User: A phenylalanine sits in a loop at this binding site, just ahead of a helix that mixes charged and greasy side chains. The target is a polymerase beta nucleotidyltransferase domain-containing protein from Bacillota, and the design is a 94-residue minibinder.

Target sequence: MEKNINEIQEIMAPYVEELINKYKIKLIYIFGSYAKGNNNESSDLDIAVYLENEAYGFVRLSILDELVGIFNREDIDLVILNNADEVVKFQVIKYGKILYMKDLLTKVMFETRVMSEYMDMEHFRNIRNEYSHKRFLEVMKNIEGNHKVP

Starting binder: MIERVLIEAESPDRGIEARWLQRRGDPAARPIRPRPFDRLREPGLRRVRVLIKRPGEPPLFVEGEADAAAVERLVAVPLEELEALLARFGIRLQ

Here is the predicted structure of the unmutated complex.
Amino acid sequence: MEKNINEIQEIMAPYVEELINKYKIKLIYIFGSYAKGNNNESSDLDIAVYLENEAYGFVRLSILDELVGIFNREDIDLVILNNADEVVKFQVIKYGKILYMKDLLTKVMFETRVMSEYMDMEHFRNIRNEYSHKRFLEVMKNIEGNHKVP
Amino acid sequence: MIERVLIEAESPDRGIEARWLQRRGDPAARPIRPRPFDRLREPGLRRVRVLIKRPGEPPLFVEGEADAAAVERLVAVPLEELEALLARFGIRLQ
Repeated sequence: MEKNINEIQEIMAPYVEELINKYKIKLIYIFGSYAKGNNNESSDLDIAVYLENEAYGFVRLSILDELVGIFNREDIDLVILNNADEVVKFQVIKYGKILYMKDLLTKVMFETRVMSEYMDMEHFRNIRNEYSHKRFLEVMKNIEGNHKVP
Repeated sequence: MIERVLIEAESPDRGIEARWLQRRGDPAARPIRPRPFDRLREPGLRRVRVLIKRPGEPPLFVEGEADAAAVERLVAVPLEELEALLARFGIRLQ
């Protein structure tokens, strides 16, 4: 059983060159409980990859199949960072650990872009939450205006 | 002979809803990426992708659209029966 990041990296090591060349992988992260060190026997193994090009359906499944074979376990959560939600990408770069990087520049440029995107979307999320709250208050005002409490 | 099957269901507005792994000898496919909502509950068609791993050969890929009931039937059968169903229903998933 893989108990820490070093063990996961050792298990991957014989396969990394083939994997990165076949799928044009630029970055691999481990995230979730394994990256935080609070994993247990029921924890998923959370792995994120950043590819040279966007990946869809069967590329995603092919990478997952490779990981199932490498780790001989079914509880792997694979994220393709190229088209992942901005909150997910932020969680990966903030709380995850790097397992492979093509080079430092690639990592820095990607993580800078993720941080910038996350901060921009946070502002938008705050505006949406405020709008939804205002609509709720408007409904409540209309209800109170039509039905006076004794 | 099929070594394992990976199944993925993706909805247009929720992304990847679920994944399963089917191995020979298992009574049904096992979920391998449960979300807080582990089962397909929304009505409508999802995109279903199936990767079929065969020893020593490139994987086979089958995809199509299916509703929740069809996906539940697909993941509920043993791999041996899935082989027979994919021969007849693989075209329907495309």

How do they meet?

Advisor: All structures here are predicted, and the binding outcomes are calculated from them, not measured. The binder lays four strands against the site. Its Arg49, Phe61 and Glu63 gather around that phenylalanine, target Phe58. Along the helix, binder Leu6 and Leu51 supply nonpolar contact, Arg4 and Lys53 pair with target Asp65, and Glu8 and Glu10 pair with target Arg60. Each variant is compared with its parent, the best design up to that point.

User: What happens with Leu21 to Tyr, Arg23 to Glu and Phe61 to Met in the binder?

Advisor: This variant is predicted to bind far worse. In the parent, Leu21 on strand 2 rests against target Glu74, Arg23 grazes the same region, and Phe61 on strand 4 meets target Phe58. The variant has no reliable placement, so its contacts are unknown. Losing an aromatic partner for Phe58 or putting an acid near Glu74 could each contribute.

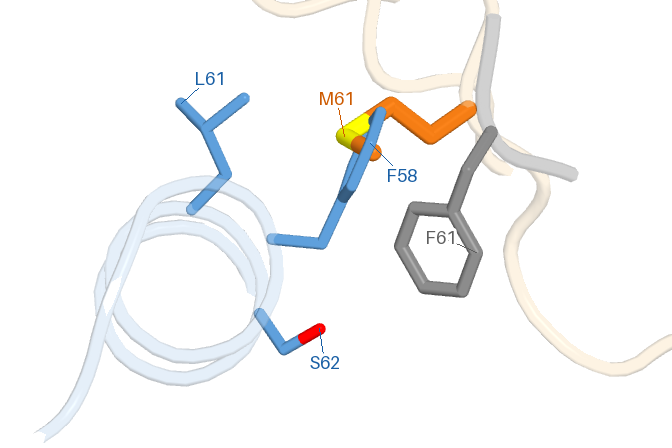
Binder Phe61 to Met is overlaid on the parent's pose near target Phe58, Leu61 and Ser62, with the old side chain gray, the new one orange and target residues blue. These views use one predicted model apiece and draw its polar contacts as dashes; the text counts only contacts that most of the models share.

User: What about Val62 to Tyr, on strand 4?

Advisor: The calculation favors it, and it becomes the parent. Either side chain only brushes target Phe58, so direct contact does not explain the gain. Elsewhere, binder Gln94 settles against Phe58, while Arg4 loses its hydrogen bond to the backbone of target Asp65, Glu10 its salt bridge to target Arg60, and Arg49 its contact with target Gly57.

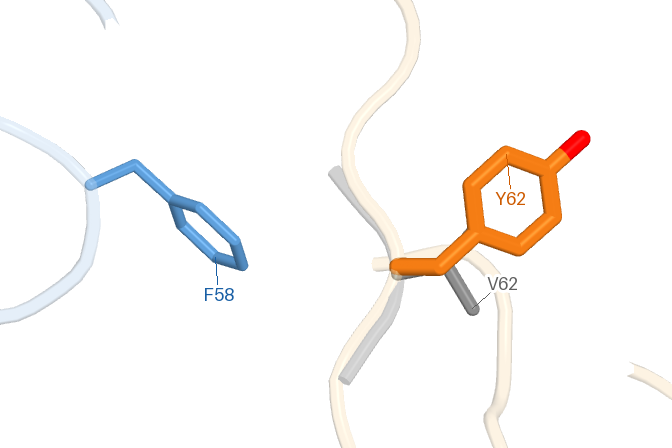
Binder Val62 to Tyr is shown with target Phe58.

User: And Arg19 to Glu with Pro59 to Leu?

Advisor: The pair is predicted to be beneficial, and both swaps carry forward. Binder Arg19, on strand 2, pairs with target Asp77 but also presses against the like-charged target Arg60. Glu19 forms a salt bridge with Arg60 instead, plausibly turning repulsion into attraction. Loop position 59 only skims target Asp65 before and after, though its share cannot be separated. Binder Arg4 regains its backbone hydrogen bond, Leu21 reaches target Val68 and Arg30 pairs with target Glu74, while Gln94 leaves target Phe58.

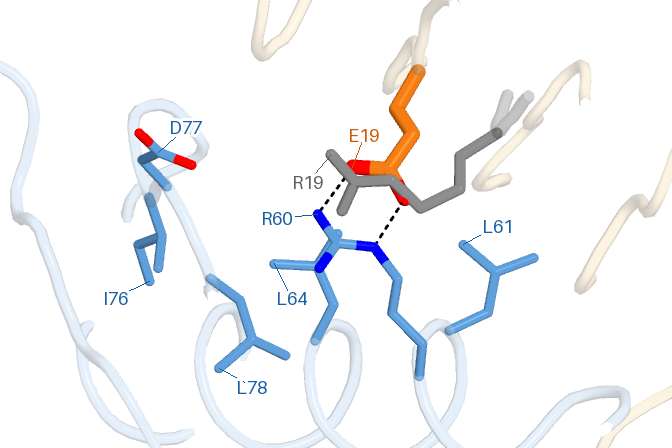
Binder Arg19 to Glu appears among target Arg60, Leu61, Leu64, Ile76, Asp77 and Leu78.

User: How does Phe61 to Val fare alone?

Advisor: It is predicted to be severely damaging. Binder Phe61 lies against target Phe58, and with valine there the complex has no dependable pose. As the only swap, it shows that this position matters. A short, branched side chain probably cannot replace the broad contact between aromatic rings.

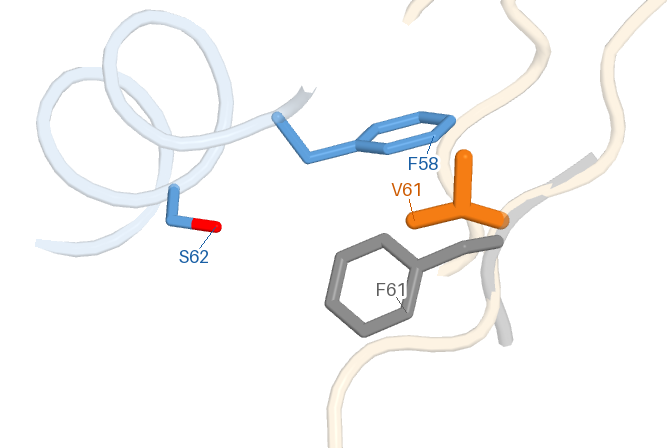
Binder Phe61 to Val is overlaid on the parent's pose beside target Phe58 and Ser62.

User: What about Pro43 to Gln with Phe61 to Ile?

Advisor: The calculation strongly disfavors this variant. Binder Pro43 is in a loop with no lasting target contact, whereas Phe61 touches target Phe58, and the variant cannot be placed with confidence. The missing ring is the likelier cause. Methionine, valine and isoleucine are all hydrophobic, yet every variant carrying one here falls far behind, suggesting that greasiness alone is insufficient.

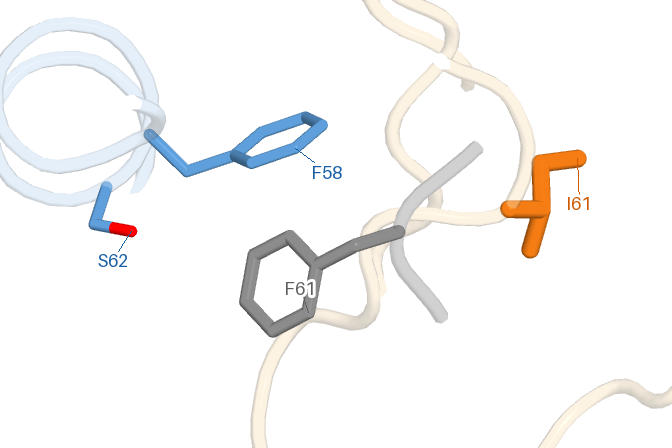
Binder Phe61 to Ile is superimposed on the parent's pose with target Phe58 and Ser62.

User: What comes of Arg23 to Asp and Arg49 to Ala?

Advisor: Predicted binding is much worse. In this parent, binder Arg23 forms a salt bridge with target Glu74, and Arg49 on strand 3 lies along target Gly57 and Phe58. No trustworthy pose emerges for the variant. Aspartate may repel Glu74, and alanine would leave the loop less covered, but either swap could dominate.

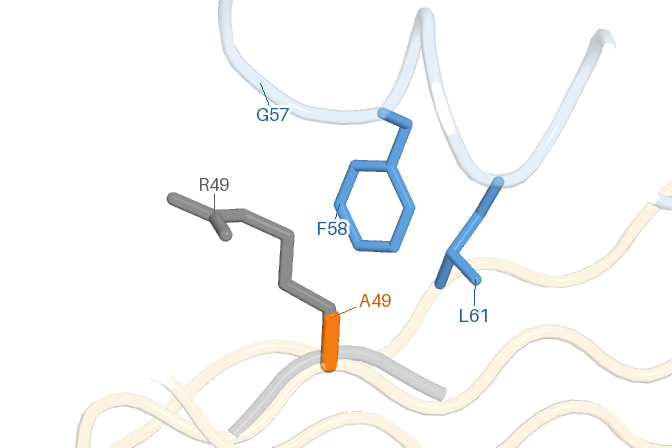
Binder Arg49 to Ala is overlaid on the parent's pose near target Gly57, Phe58 and Leu61.

User: And Leu59 to Gly, in a loop?

Advisor: That swap is computed to be highly unfavorable. Binder Leu59 only grazes target Asp65, glycine makes no persistent contact, and binder Gln94 comes back against target Phe58. These small changes do not account for so large a loss. Glycine might loosen the loop leading into strand 4.

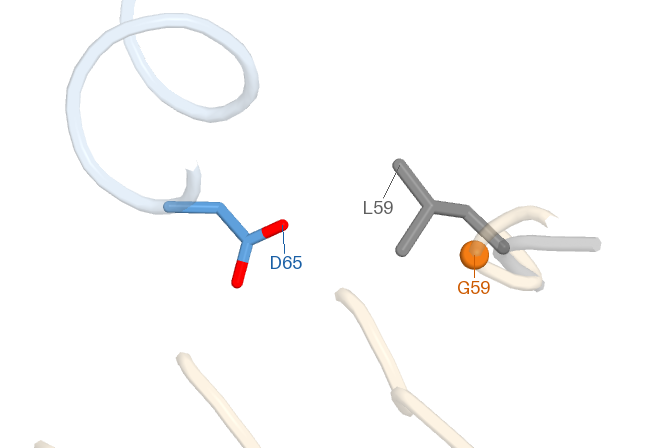
Binder Leu59 to Gly is shown with target Asp65.

User: How about Arg4 to Phe, Pro43 to Val and Leu51 to Asn?

Advisor: Together they are predicted to be strongly deleterious. Binder Arg4, on strand 1, holds target Asp65 by both charge and a backbone hydrogen bond, and leans on target Val68. Leu51, on strand 3, covers target Leu61 and Asp65, while Pro43 has no steady partner. The variant's placement is uncertain. Phenylalanine cannot supply arginine's polar bonds, and asparagine probably suits the greasy patch poorly.

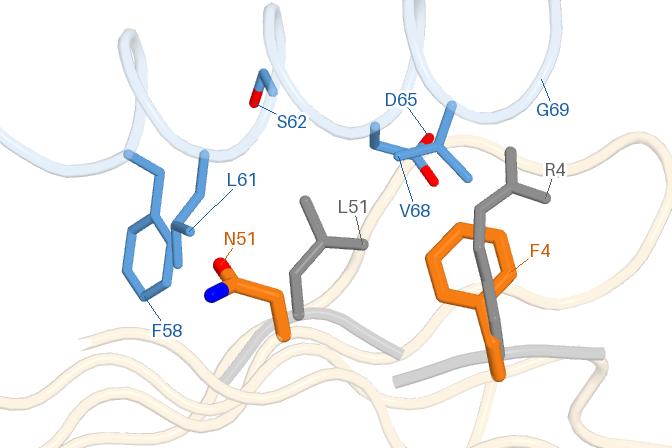
Binder Arg4 to Phe and Leu51 to Asn are overlaid on the parent's pose by target Phe58, Leu61, Ser62, Asp65, Val68 and Gly69.

User: What do Arg14 to Gly, Glu19 to Thr and Lys53 to Arg do?

Advisor: This variant is predicted to bind better and takes over as parent. Binder Thr19 hydrogen-bonds to target Arg60 in place of the salt bridge, so a negative charge seems unnecessary there. Arg53, on strand 3, keeps lysine's pairing with target Asp65, and loop position 14 has no steady contact either way. Binder Gln94 returns to target Phe58, and Arg33 no longer sits near the like charge of target Arg60. Less repulsion may help, but no single swap can take the credit.

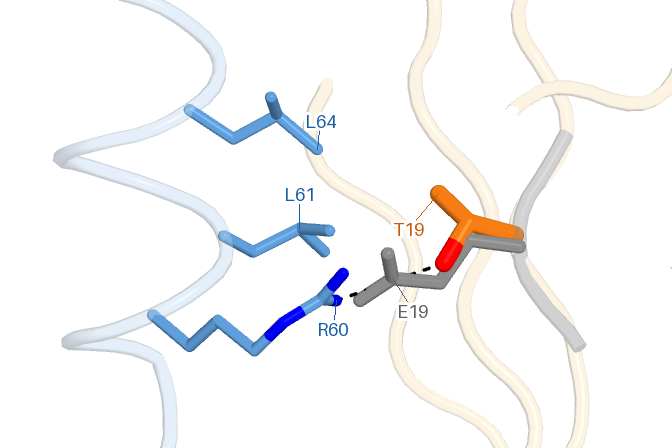
Binder Glu19 to Thr appears with target Arg60, Leu61 and Leu64.

User: And Leu21 to Lys with Arg49 to Met?

Advisor: These are heavily disfavored by the calculation. Binder Lys21 still touches target Glu74 but gives up leucine's contact with target Val68. Met49 still lies along target Gly57 and Phe58, but cannot make the hydrogen bond that Arg49 donates to the Gly57 backbone in this parent. Binder Arg4 also loses its backbone bond, and Glu63 parts from Phe58. A similar length apparently preserves only part of arginine's role at position 49.

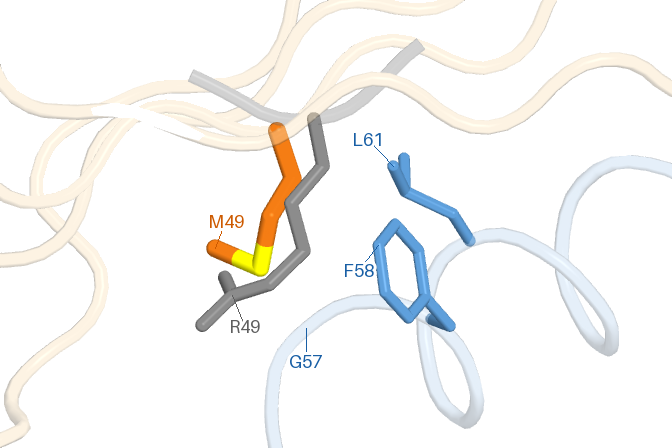
Binder Arg49 to Met is shown beside target Gly57, Phe58 and Leu61.

User: What about Glu8 to Gln, Arg23 to Val and Val50 to Leu?

Advisor: The combination is predicted to be very damaging. In the parent, Glu8 on strand 1 pairs with target Arg60 and touches target Leu61, Arg23 pairs with target Glu74, and Val50 hardly reaches target Phe58 and Leu61. The new contacts cannot be read reliably. Removing charges from both sides of the site is a plausible cause, though the bulkier Leu50 could also disturb strand 3.

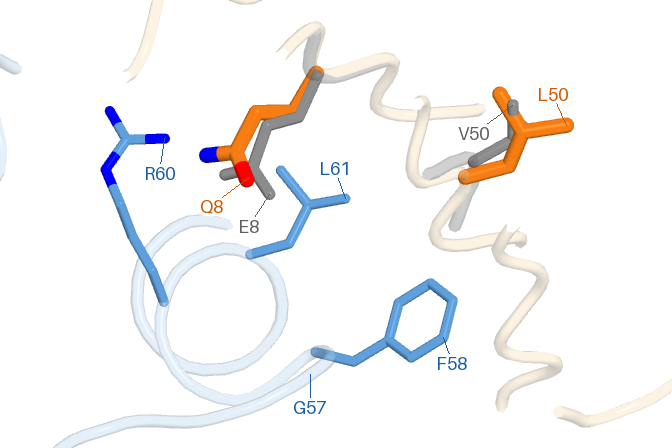
Binder Glu8 to Gln and Val50 to Leu are superimposed on the parent's pose near target Gly57, Phe58, Arg60 and Leu61.

User: How do Leu6 to Phe, Val50 to Arg and Gln94 to Gly fare?

Advisor: They are computed to be very unfavorable. On strand 1, binder Phe6 keeps leucine's contacts with target Leu61, Leu64 and Asp65 and adds Val68, which binder Leu21 now loses. Arg50 only brushes target Phe58, Gly94 lets go of it, and binder Arg30 loses its salt bridge to target Glu74. The larger ring may crowd its neighbors, or Arg50 may strain the fold. Reaching more of the target from one position need not help the whole interface.

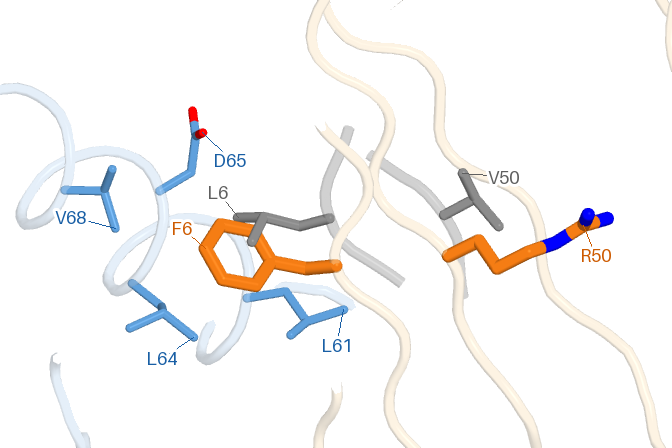
Binder Leu6 to Phe and Val50 to Arg appear with target Leu61, Leu64, Asp65 and Val68.

User: And Leu6 to Pro, Arg53 to Val and Leu59 to Glu?

Advisor: This variant is predicted to bind far worse. The parent's Leu6 sits on the target helix, Arg53 pairs with target Asp65, and Leu59 skims that same acid. No convincing arrangement is found after the swaps. Proline tends to break strands, valine cannot form a salt bridge, and glutamate may repel Asp65, so all three are suspects.

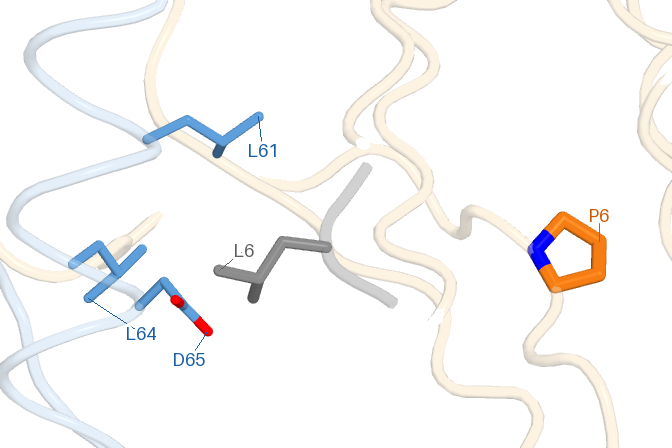
Binder Leu6 to Pro is overlaid on the parent's pose beside target Leu61, Leu64 and Asp65.

User: What happens with Arg4 to Tyr and Arg53 to Tyr?

Advisor: The predicted effect is sharply deleterious. Both binder arginines form salt bridges with target Asp65, and the tyrosine variant has no well-defined pose. Tyrosine can donate a hydrogen bond but has no positive charge, which likely leaves this acid poorly matched.

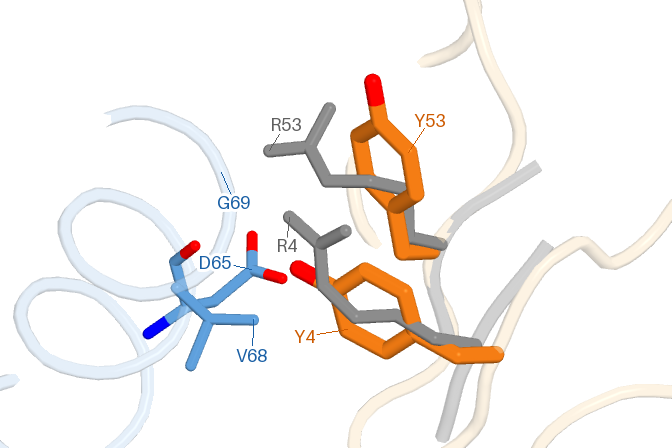
Binder Arg4 to Tyr and Arg53 to Tyr are superimposed on the parent's pose with target Asp65, Val68 and Gly69.

User: What about Arg4 to Lys and Arg23 to Lys?

Advisor: The calculation disfavors them, though less severely than the other variants at these positions. Binder Lys4 keeps the salt bridge and backbone bond to target Asp65 and the contact with target Val68, while Lys23 still pairs with target Glu74. The retained contacts leave the loss unexplained. Arginine's flat, broad guanidinium group may simply offer better geometry.

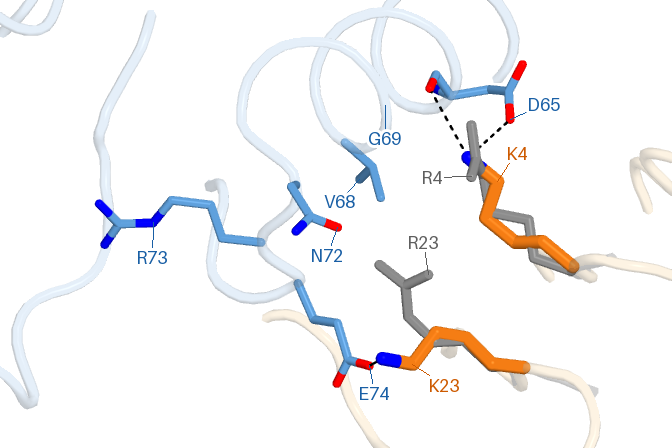
Binder Arg4 to Lys and Arg23 to Lys are shown with target Asp65, Val68, Gly69, Asn72, Arg73 and Glu74.

User: And Arg4 to Trp, Arg23 to Thr and Glu63 to Leu?

Advisor: Much worse binding is predicted. In the parent, Arg4 and Arg23 pair with target Asp65 and Glu74 respectively, and Glu63 on strand 4 flanks target Phe58. The variant cannot be positioned reliably. Lost charge pairing would fit the milder result with lysines, although a cost from Leu63 cannot be excluded.

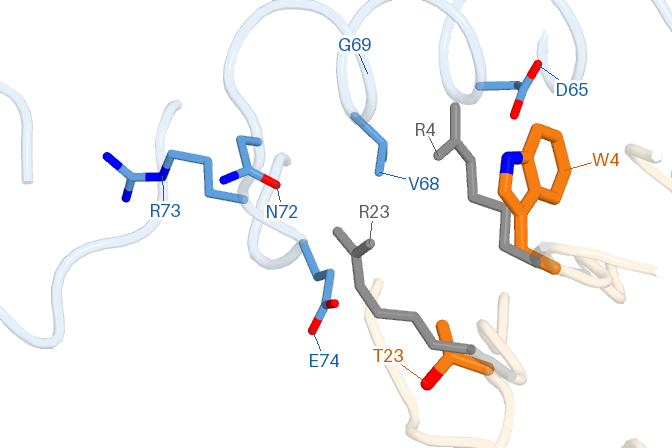
Binder Arg4 to Trp and Arg23 to Thr are overlaid on the parent's pose near target Asp65, Val68, Gly69, Asn72, Arg73 and Glu74.

User: Which design ranks highest overall?

Advisor: It is the current parent, which is predicted to bind far better than the start, with a confidently modelled interface. It carries Arg14 to Gly, Arg19 to Thr, Lys53 to Arg, Pro59 to Leu and Val62 to Tyr.

Its sequence: MIERVLIEAESPDGGIEATWLQRRGDPAARPIRPRPFDRLREPGLRRVRVLIRRPGEPLLFYEGEADAAAVERLVAVPLEELEALLARFGIRLQ

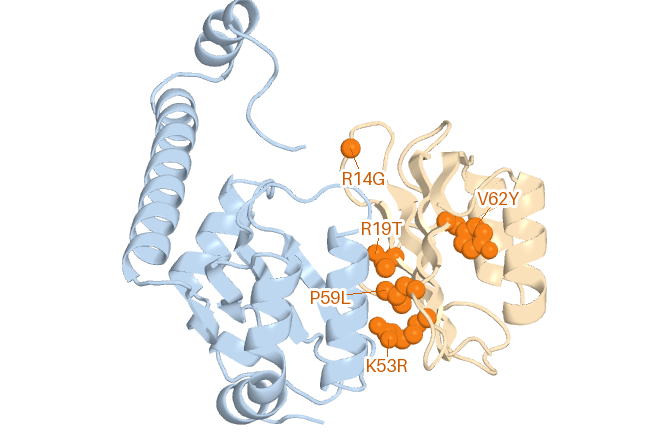
The whole complex shows the target in pale blue and the binder in pale orange, with side chains that differ from the start as orange spheres.

User: So what does this target want from a binder?

Advisor: The predictions favor an aromatic partner for target Phe58, namely binder Phe61, with Glu63 and Gln94 alongside and Arg49 bonding to the backbone of target Gly57. They favor leucines at binder positions 6, 21 and 51 over the helix's nonpolar face. Around these, charges are matched: binder Arg4 and Arg53 to target Asp65, Arg23 and Arg30 to target Glu74, Arg33 to target Asp44, and Glu8 to target Arg60, which also gets a hydrogen-bond partner in Thr19. Binder Tyr62 and Leu59 are preferred despite little direct contact.

The calculations disfavor valine at binder position 61 and glycine at 59, each seen in isolation. Less directly, combined swaps argue against a positive charge beside target Arg60, removing the basic residues that face the target's acids, and replacing the interface leucines with polar residues, a bulky ring or proline.